# Side-chain swaps in an antibody Fv against bacterial NADH dehydrogenase

The target is a bacterial NADH dehydrogenase, possibly a single domain of it.

Target sequence: MKSPKTITICMGSSCFSRGNNQNLKIIQEIISGYEGIDVQLSGALCQEQCSKGPVLYLGDTMFSCVDSSEIADLVETYINS

Starting Fv, with heavy (H:) and light (L:) chains each numbered sequentially: VH: EVQLVQSGAEVKKPGESLRISCKGSGYTLRYQPVEWVRQMPGKGLEWMGDIVLHKSVTTYSPSFQGHVTISADKSISTAYLQWSSLKASDTAMYYCARQSDGRAIPFAYWGQGTLVTVSS VL: DIVMTQTPLSLPVTPGEPASISCKSSQSLRPNLLGKIDLTWYLQKPGQSPQLLIYWVSKRASGVPDRFSGSGSGTDFTLKISRVEAEDVGVYYCQNYNLDSVTFGQGTKLEIK

All structures and binding changes here are computed predictions, not measurements.

## Candidate 1: H:Val52Ser

In the starting design, the first reference, H:Val52 of CDR-H2 rests against target Lys52 and Cys65. What does a swap to serine do to target engagement?

Result: Predicted engagement weakens, so valine stays. The modelled pose is too uncertain to explain why, though serine offers less nonpolar surface for packing.

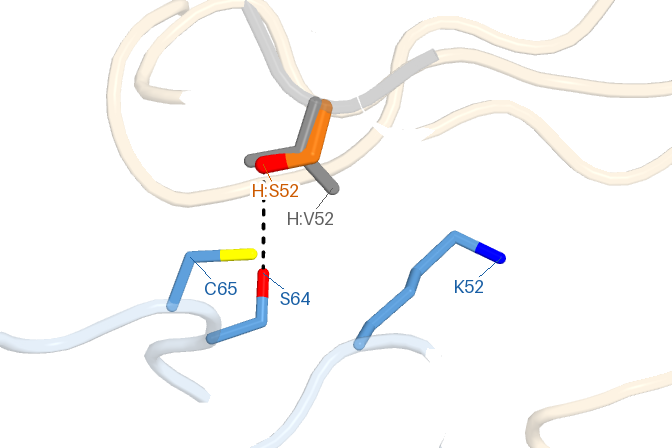
H:Val52Ser, with the old side chain gray, the new one orange, and target Lys52, Ser64 and Cys65 blue. Each close-up shows one of several predicted models, with close polar atoms joined by dashes; the discussion ignores those that don't recur across predictions.

## Candidate 2: L:Leu33Met

L:Leu33 in CDR-L1 touches target Cys10, Ala44, Leu45, Cys46, Val55 and Tyr57. Is binding better with methionine, or not?

Result: Better, the prediction says, and this becomes the reference. Methionine adds target Thr8 and Ile9, giving up only Val55 in this model. Its longer, flexible chain probably reaches further across this largely nonpolar patch.

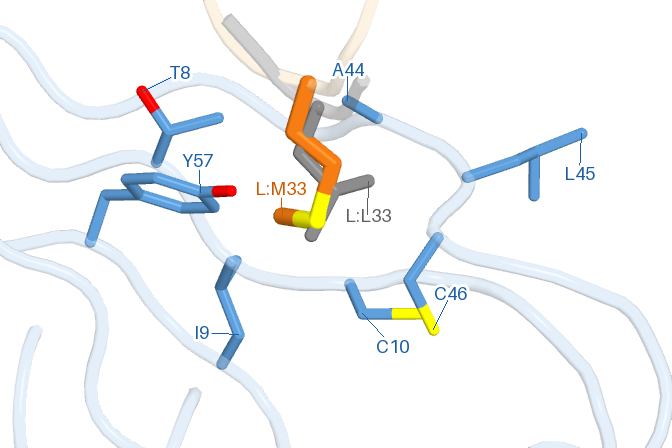
L:Leu33Met with target Thr8, Ile9, Cys10, Ala44, Leu45, Cys46 and Tyr57.

## Candidate 3: H:Tyr31Thr

H:Tyr31 in CDR-H1 lies against target Phe63, Val66, Glu70 and Leu74, while its backbone hydrogen-bonds to target Ser64. How does a threonine candidate compare with the reference?

Result: It is predicted to underperform, and tyrosine stays. The backbone bonds survive, but all four packing contacts vanish. Threonine seems too short to replace the ring.

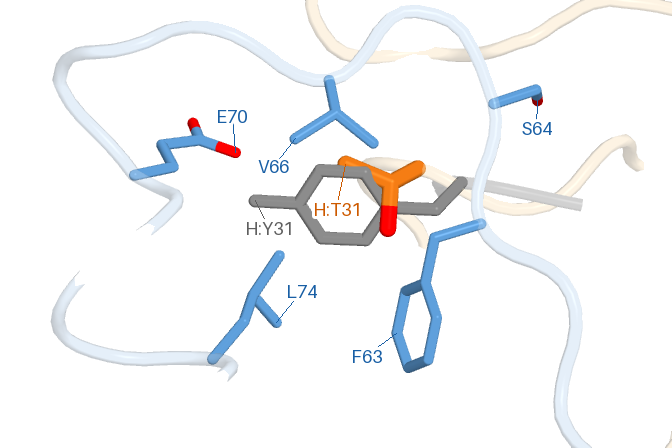
H:Tyr31Thr with target Phe63, Ser64, Val66, Glu70 and Leu74.

## Candidate 4: H:Ala104Ser

H:Ala104 in CDR-H3 touches target Tyr57 and shares a backbone hydrogen bond with target Asp60. Could serine boost affinity?

Result: Yes, modelled binding improves, making this the reference. Serine keeps the backbone bond, trades target Tyr57 for Thr61 and Met62, and hydrogen-bonds to the Met62 backbone. That added bond from a small hydroxyl plausibly outweighs H:Pro33 losing touch with target Met62.

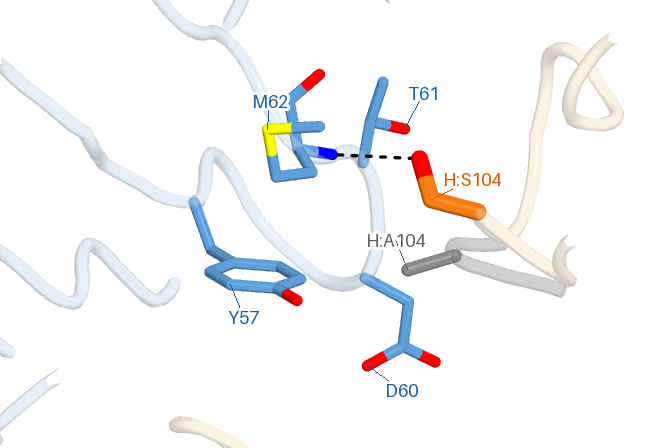
H:Ala104Ser with target Tyr57, Asp60, Thr61 and Met62.

## Candidate 5: H:Gln99Met

H:Gln99 in CDR-H3 only grazes target Met62 in the reference. What follows for engagement if it becomes methionine?

Result: Stronger engagement is predicted, and the swap joins the reference. Methionine settles against target Met62, which probably prefers a nonpolar neighbour to an amide of similar length.

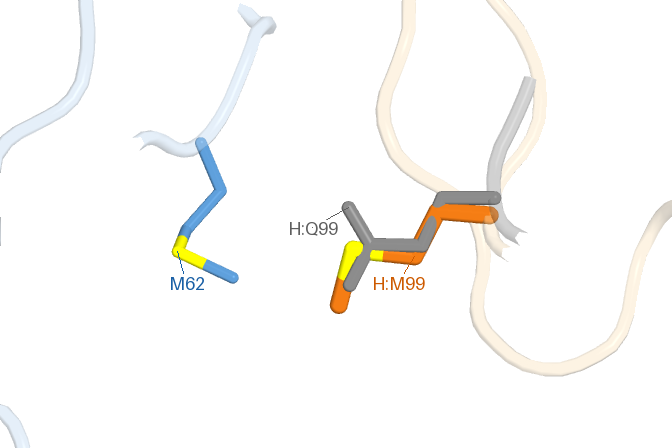
H:Gln99Met with target Met62.

## Candidate 6: H:Ser104Trp

H:Ser104 touches target Thr61 and Met62 and hydrogen-bonds to the target backbone at Asp60 and Met62. Does tryptophan make binding better, or not?

Result: No, predicted binding is far worse, and serine stays. Tryptophan contacts target Tyr57 and Met62 but loses the hydrogen bond to Met62. Packing by H:His54, L:Met33 and L:Leu99 also thins, suggesting that the bulky ring shifts the wider interface.

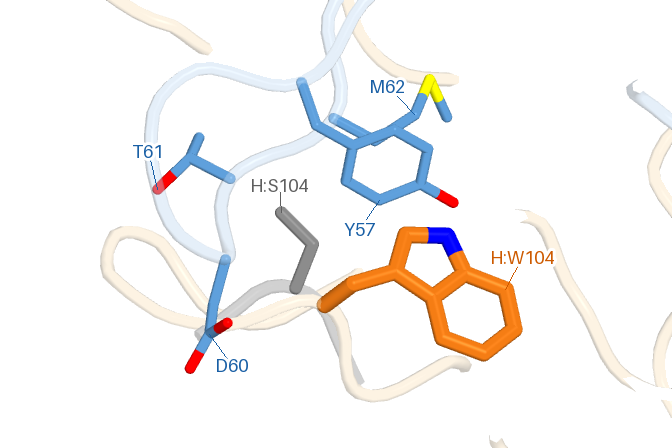
H:Ser104Trp with target Tyr57, Asp60, Thr61 and Met62.

## Candidate 7: H:His54Asn

H:His54 in CDR-H2 sits against target Cys65 and Glu70, hydrogen-bonding to the latter. How does asparagine measure up to the reference?

Result: The two are predicted to be about level, so histidine stays. Asparagine hydrogen-bonds to target Glu70 and the Cys65 backbone, while H:Arg30 gains a salt bridge to that glutamate. These polar contacts may offset the lost packing.

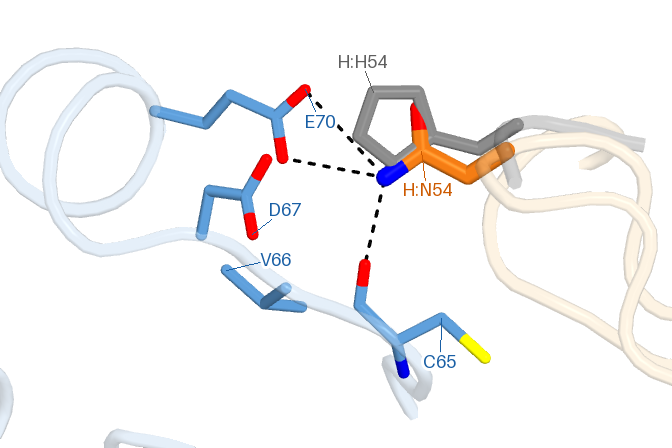
H:His54Asn with target Cys65, Val66, Asp67 and Glu70.

## Candidate 8: H:Val52Asp

H:Val52 still leans on target Lys52 and Cys65. Could aspartate raise affinity?

Result: No, it is expected to reduce binding and is dropped. Aspartate touches both residues but forms no salt bridge, and L:Leu99 loses its hold on target Lys52. That lysine already pairs with H:Asp50, so a second carboxylate may shed water for little return.

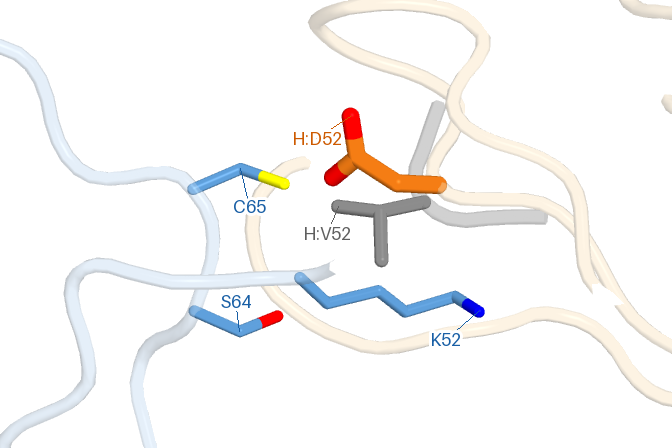
H:Val52Asp with target Lys52, Ser64 and Cys65.

## Candidate 9: H:Met99Val

H:Met99 presses against target Met62. What consequence does valine have for engagement?

Result: Computed engagement is weaker, so methionine stays. Valine makes no lasting target contact, and target Asp60 loses its salt bridge with H:Arg103 and its backbone bond with H:Ser104. The position apparently needs reach as well as nonpolar character.

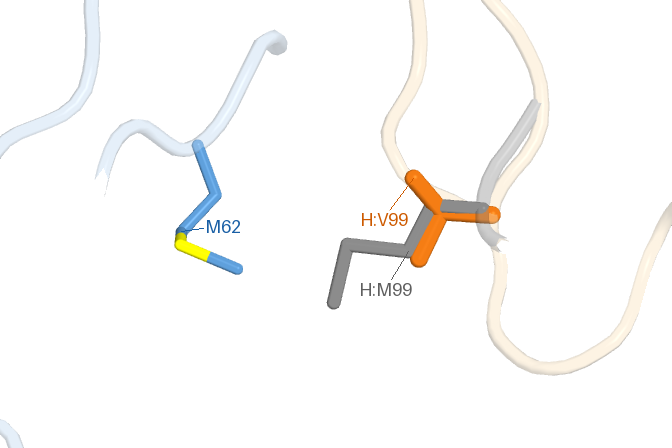
H:Met99Val with target Met62.

## Candidate 10: L:Arg30Asp

L:Arg30 in CDR-L1 merely brushes target Gln47 and Glu48 in the reference. Is binding better after a swap to aspartate?

Result: Not better; predicted binding is about unchanged, and arginine stays. Aspartate finds no stable partner on the target. Tolerance of a reversed charge suggests that this position contributes little.

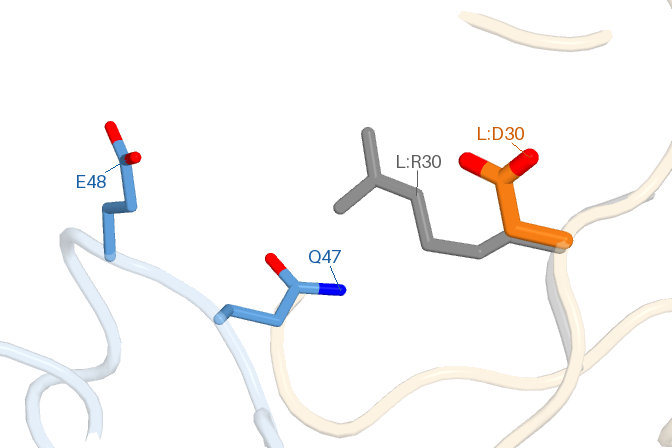
L:Arg30Asp with target Gln47 and Glu48.

## Candidate 11: H:Tyr27Trp

H:Tyr27 in CDR-H1 contacts target Leu74. How does a tryptophan candidate fare against the reference?

Result: It roughly matches the reference in the prediction and is not kept. The larger ring reaches target Phe63 as well as Leu74. The contacts do not explain why this brings no gain.

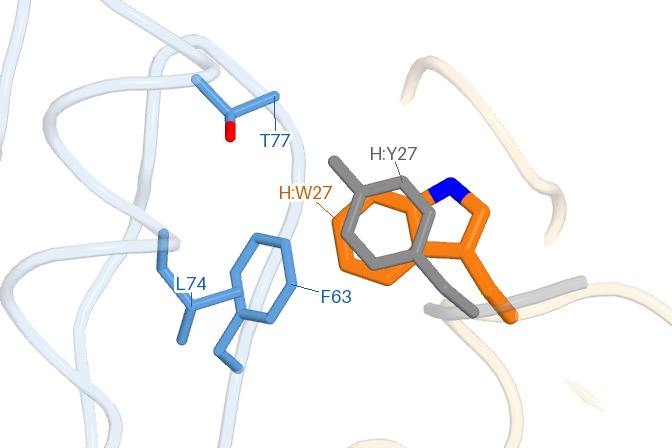
H:Tyr27Trp with target Phe63, Leu74 and Thr77.

## Candidate 12: L:Asp100Ala

L:Asp100 in CDR-L3 skims the target loop at Gln47 and Gln49 through Lys52. Could alanine strengthen binding?

Result: No, modelled binding stays about level, and aspartate remains. Alanine has no persistent target contact, so the aspartate's glancing contacts probably count for little.

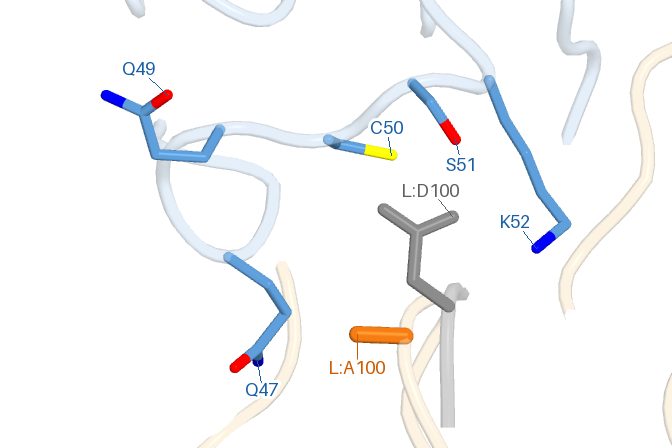
L:Asp100Ala with target Gln47, Gln49, Cys50, Ser51 and Lys52.

## Candidate 13: H:Tyr31His

H:Tyr31 covers target Phe63, Val66, Glu70 and Leu74, with backbone bonds to target Ser64. What happens to engagement with histidine here?

Result: Little change is predicted, and tyrosine stays. Histidine keeps the backbone bonds, packs against target Phe63 and Val66, and hydrogen-bonds to Glu70, though it misses Leu74. Set beside threonine, this suggests that an aromatic ring is what matters.

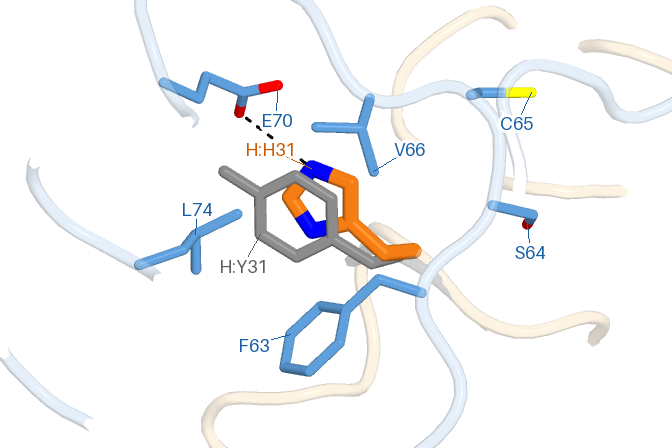
H:Tyr31His with target Phe63, Ser64, Val66, Glu70 and Leu74.

## Candidate 14: H:Arg103Ile

H:Arg103 in CDR-H3 lies against target Asp60 and forms a salt bridge with it. Is isoleucine better for binding, or not?

Result: Not better; computed binding is much the same, so arginine stays. Isoleucine keeps the packing without the charge pair. The bridge may be worth little because water competes for both charges.

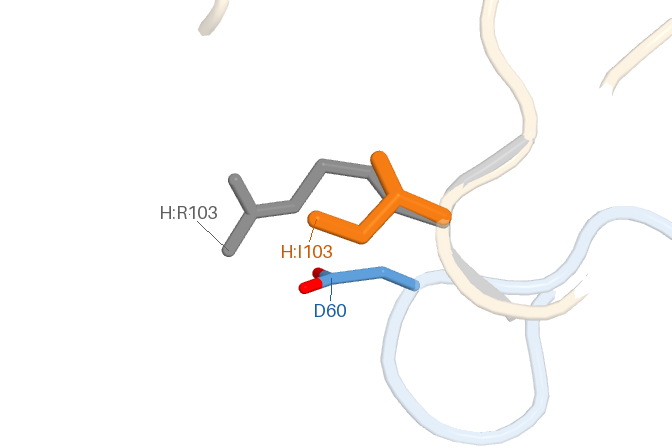
H:Arg103Ile with target Asp60.

## Candidate 15: H:Leu29Phe

H:Leu29 in CDR-H1 has no consistent contact with the target. How does phenylalanine compare?

Result: It is expected to roughly match the reference, which stands. Phenylalanine also stays off the target. H:Arg30 gains a salt bridge to target Glu70 and H:Pro33 meets target Met62, without evident benefit.

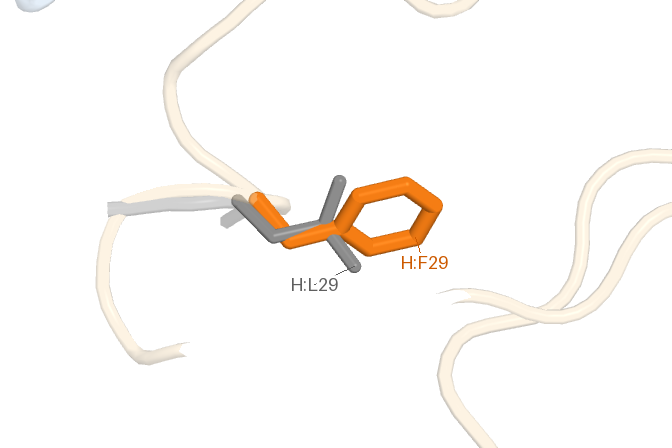
H:Leu29Phe, with no target residue near enough to draw.

## Candidate 16: H:Ser104Gln

H:Ser104 nestles against target Thr61 and Met62, bonded to the target backbone at Asp60 and Met62. Could glutamine boost affinity?

Result: No, predicted binding falls sharply, and serine stays. Glutamine keeps the Asp60 bond but leaves target Thr61 and Met62 to pack and hydrogen-bond with Tyr57. H:Gly102 loses its bond to target Thr61, which H:Asp101 picks up, and H:Arg103 loses its salt bridge. Like tryptophan, glutamine is probably too large here.

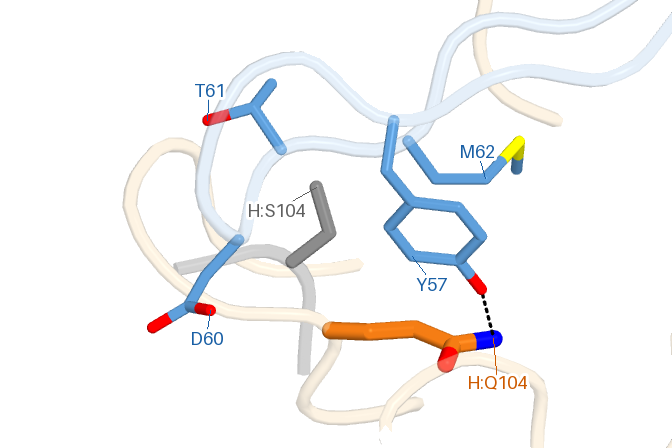
H:Ser104Gln with target Tyr57, Asp60, Thr61 and Met62.

## Candidate 17: L:Leu34Phe

L:Leu34 in CDR-L1 touches target Tyr57 and Asp60. What does phenylalanine mean for engagement?

Result: Weaker engagement is predicted, so leucine stays. Phenylalanine retains only Tyr57, and target Asp60 also loses its bonds to H:Arg103 and H:Ser104. The rigid ring may nudge CDR-H3 out of place.

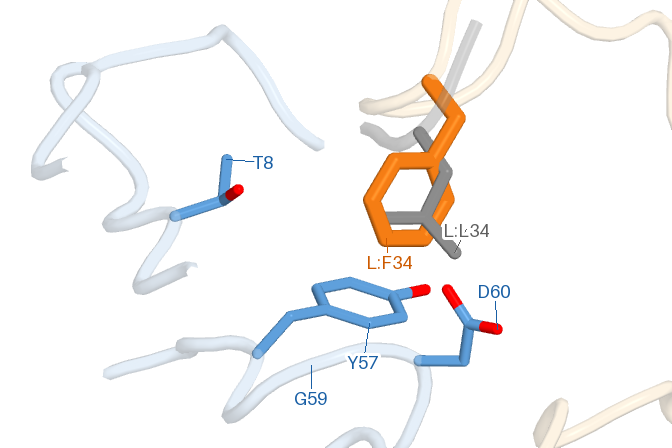
L:Leu34Phe with target Thr8, Tyr57, Gly59 and Asp60.

## The resulting design

Candidate 5 is the best overall, carrying L:Leu33Met, H:Ala104Ser and H:Gln99Met. It is predicted to bind far better than the starting design, with a confidently modelled interface.

Final sequence: VH: EVQLVQSGAEVKKPGESLRISCKGSGYTLRYQPVEWVRQMPGKGLEWMGDIVLHKSVTTYSPSFQGHVTISADKSISTAYLQWSSLKASDTAMYYCARMSDGRSIPFAYWGQGTLVTVSS VL: DIVMTQTPLSLPVTPGEPASISCKSSQSLRPNMLGKIDLTWYLQKPGQSPQLLIYWVSKRASGVPDRFSGSGSGTDFTLKISRVEAEDVGVYYCQNYNLDSVTFGQGTKLEIK

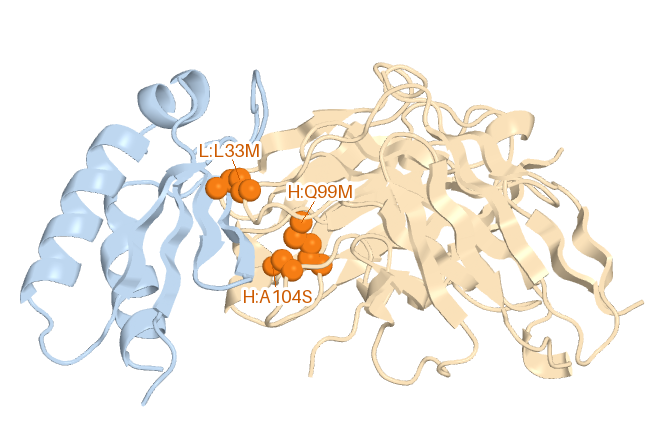
The final complex, with the target pale blue, the binder pale orange and the swapped side chains as orange spheres.

## What this target wants

The predictions favor long, flexible, nonpolar side chains at two sites: L:Met33 on the patch around target Cys10 and Tyr57, and H:Met99 against target Met62. They also favor small H:Ser104 bonding to the target backbone, and an aromatic ring, tyrosine or histidine, at H:31 over target Phe63 and Val66. Aliphatic H:Val52 and L:Leu34 beat the alternatives tried. H:Asp50 and L:Leu99 hold target Lys52 in the model, though neither is tested by a swap.

Above all, the predictions argue against larger side chains at H:104. They also disfavor short branched residues at H:31 and H:99, polar ones at H:52, and phenylalanine at L:34. The swaps at H:27, H:29, H:54, H:103, L:30 and L:100 make little predicted difference, so an added contact or a lost salt bridge is a poor guide on its own.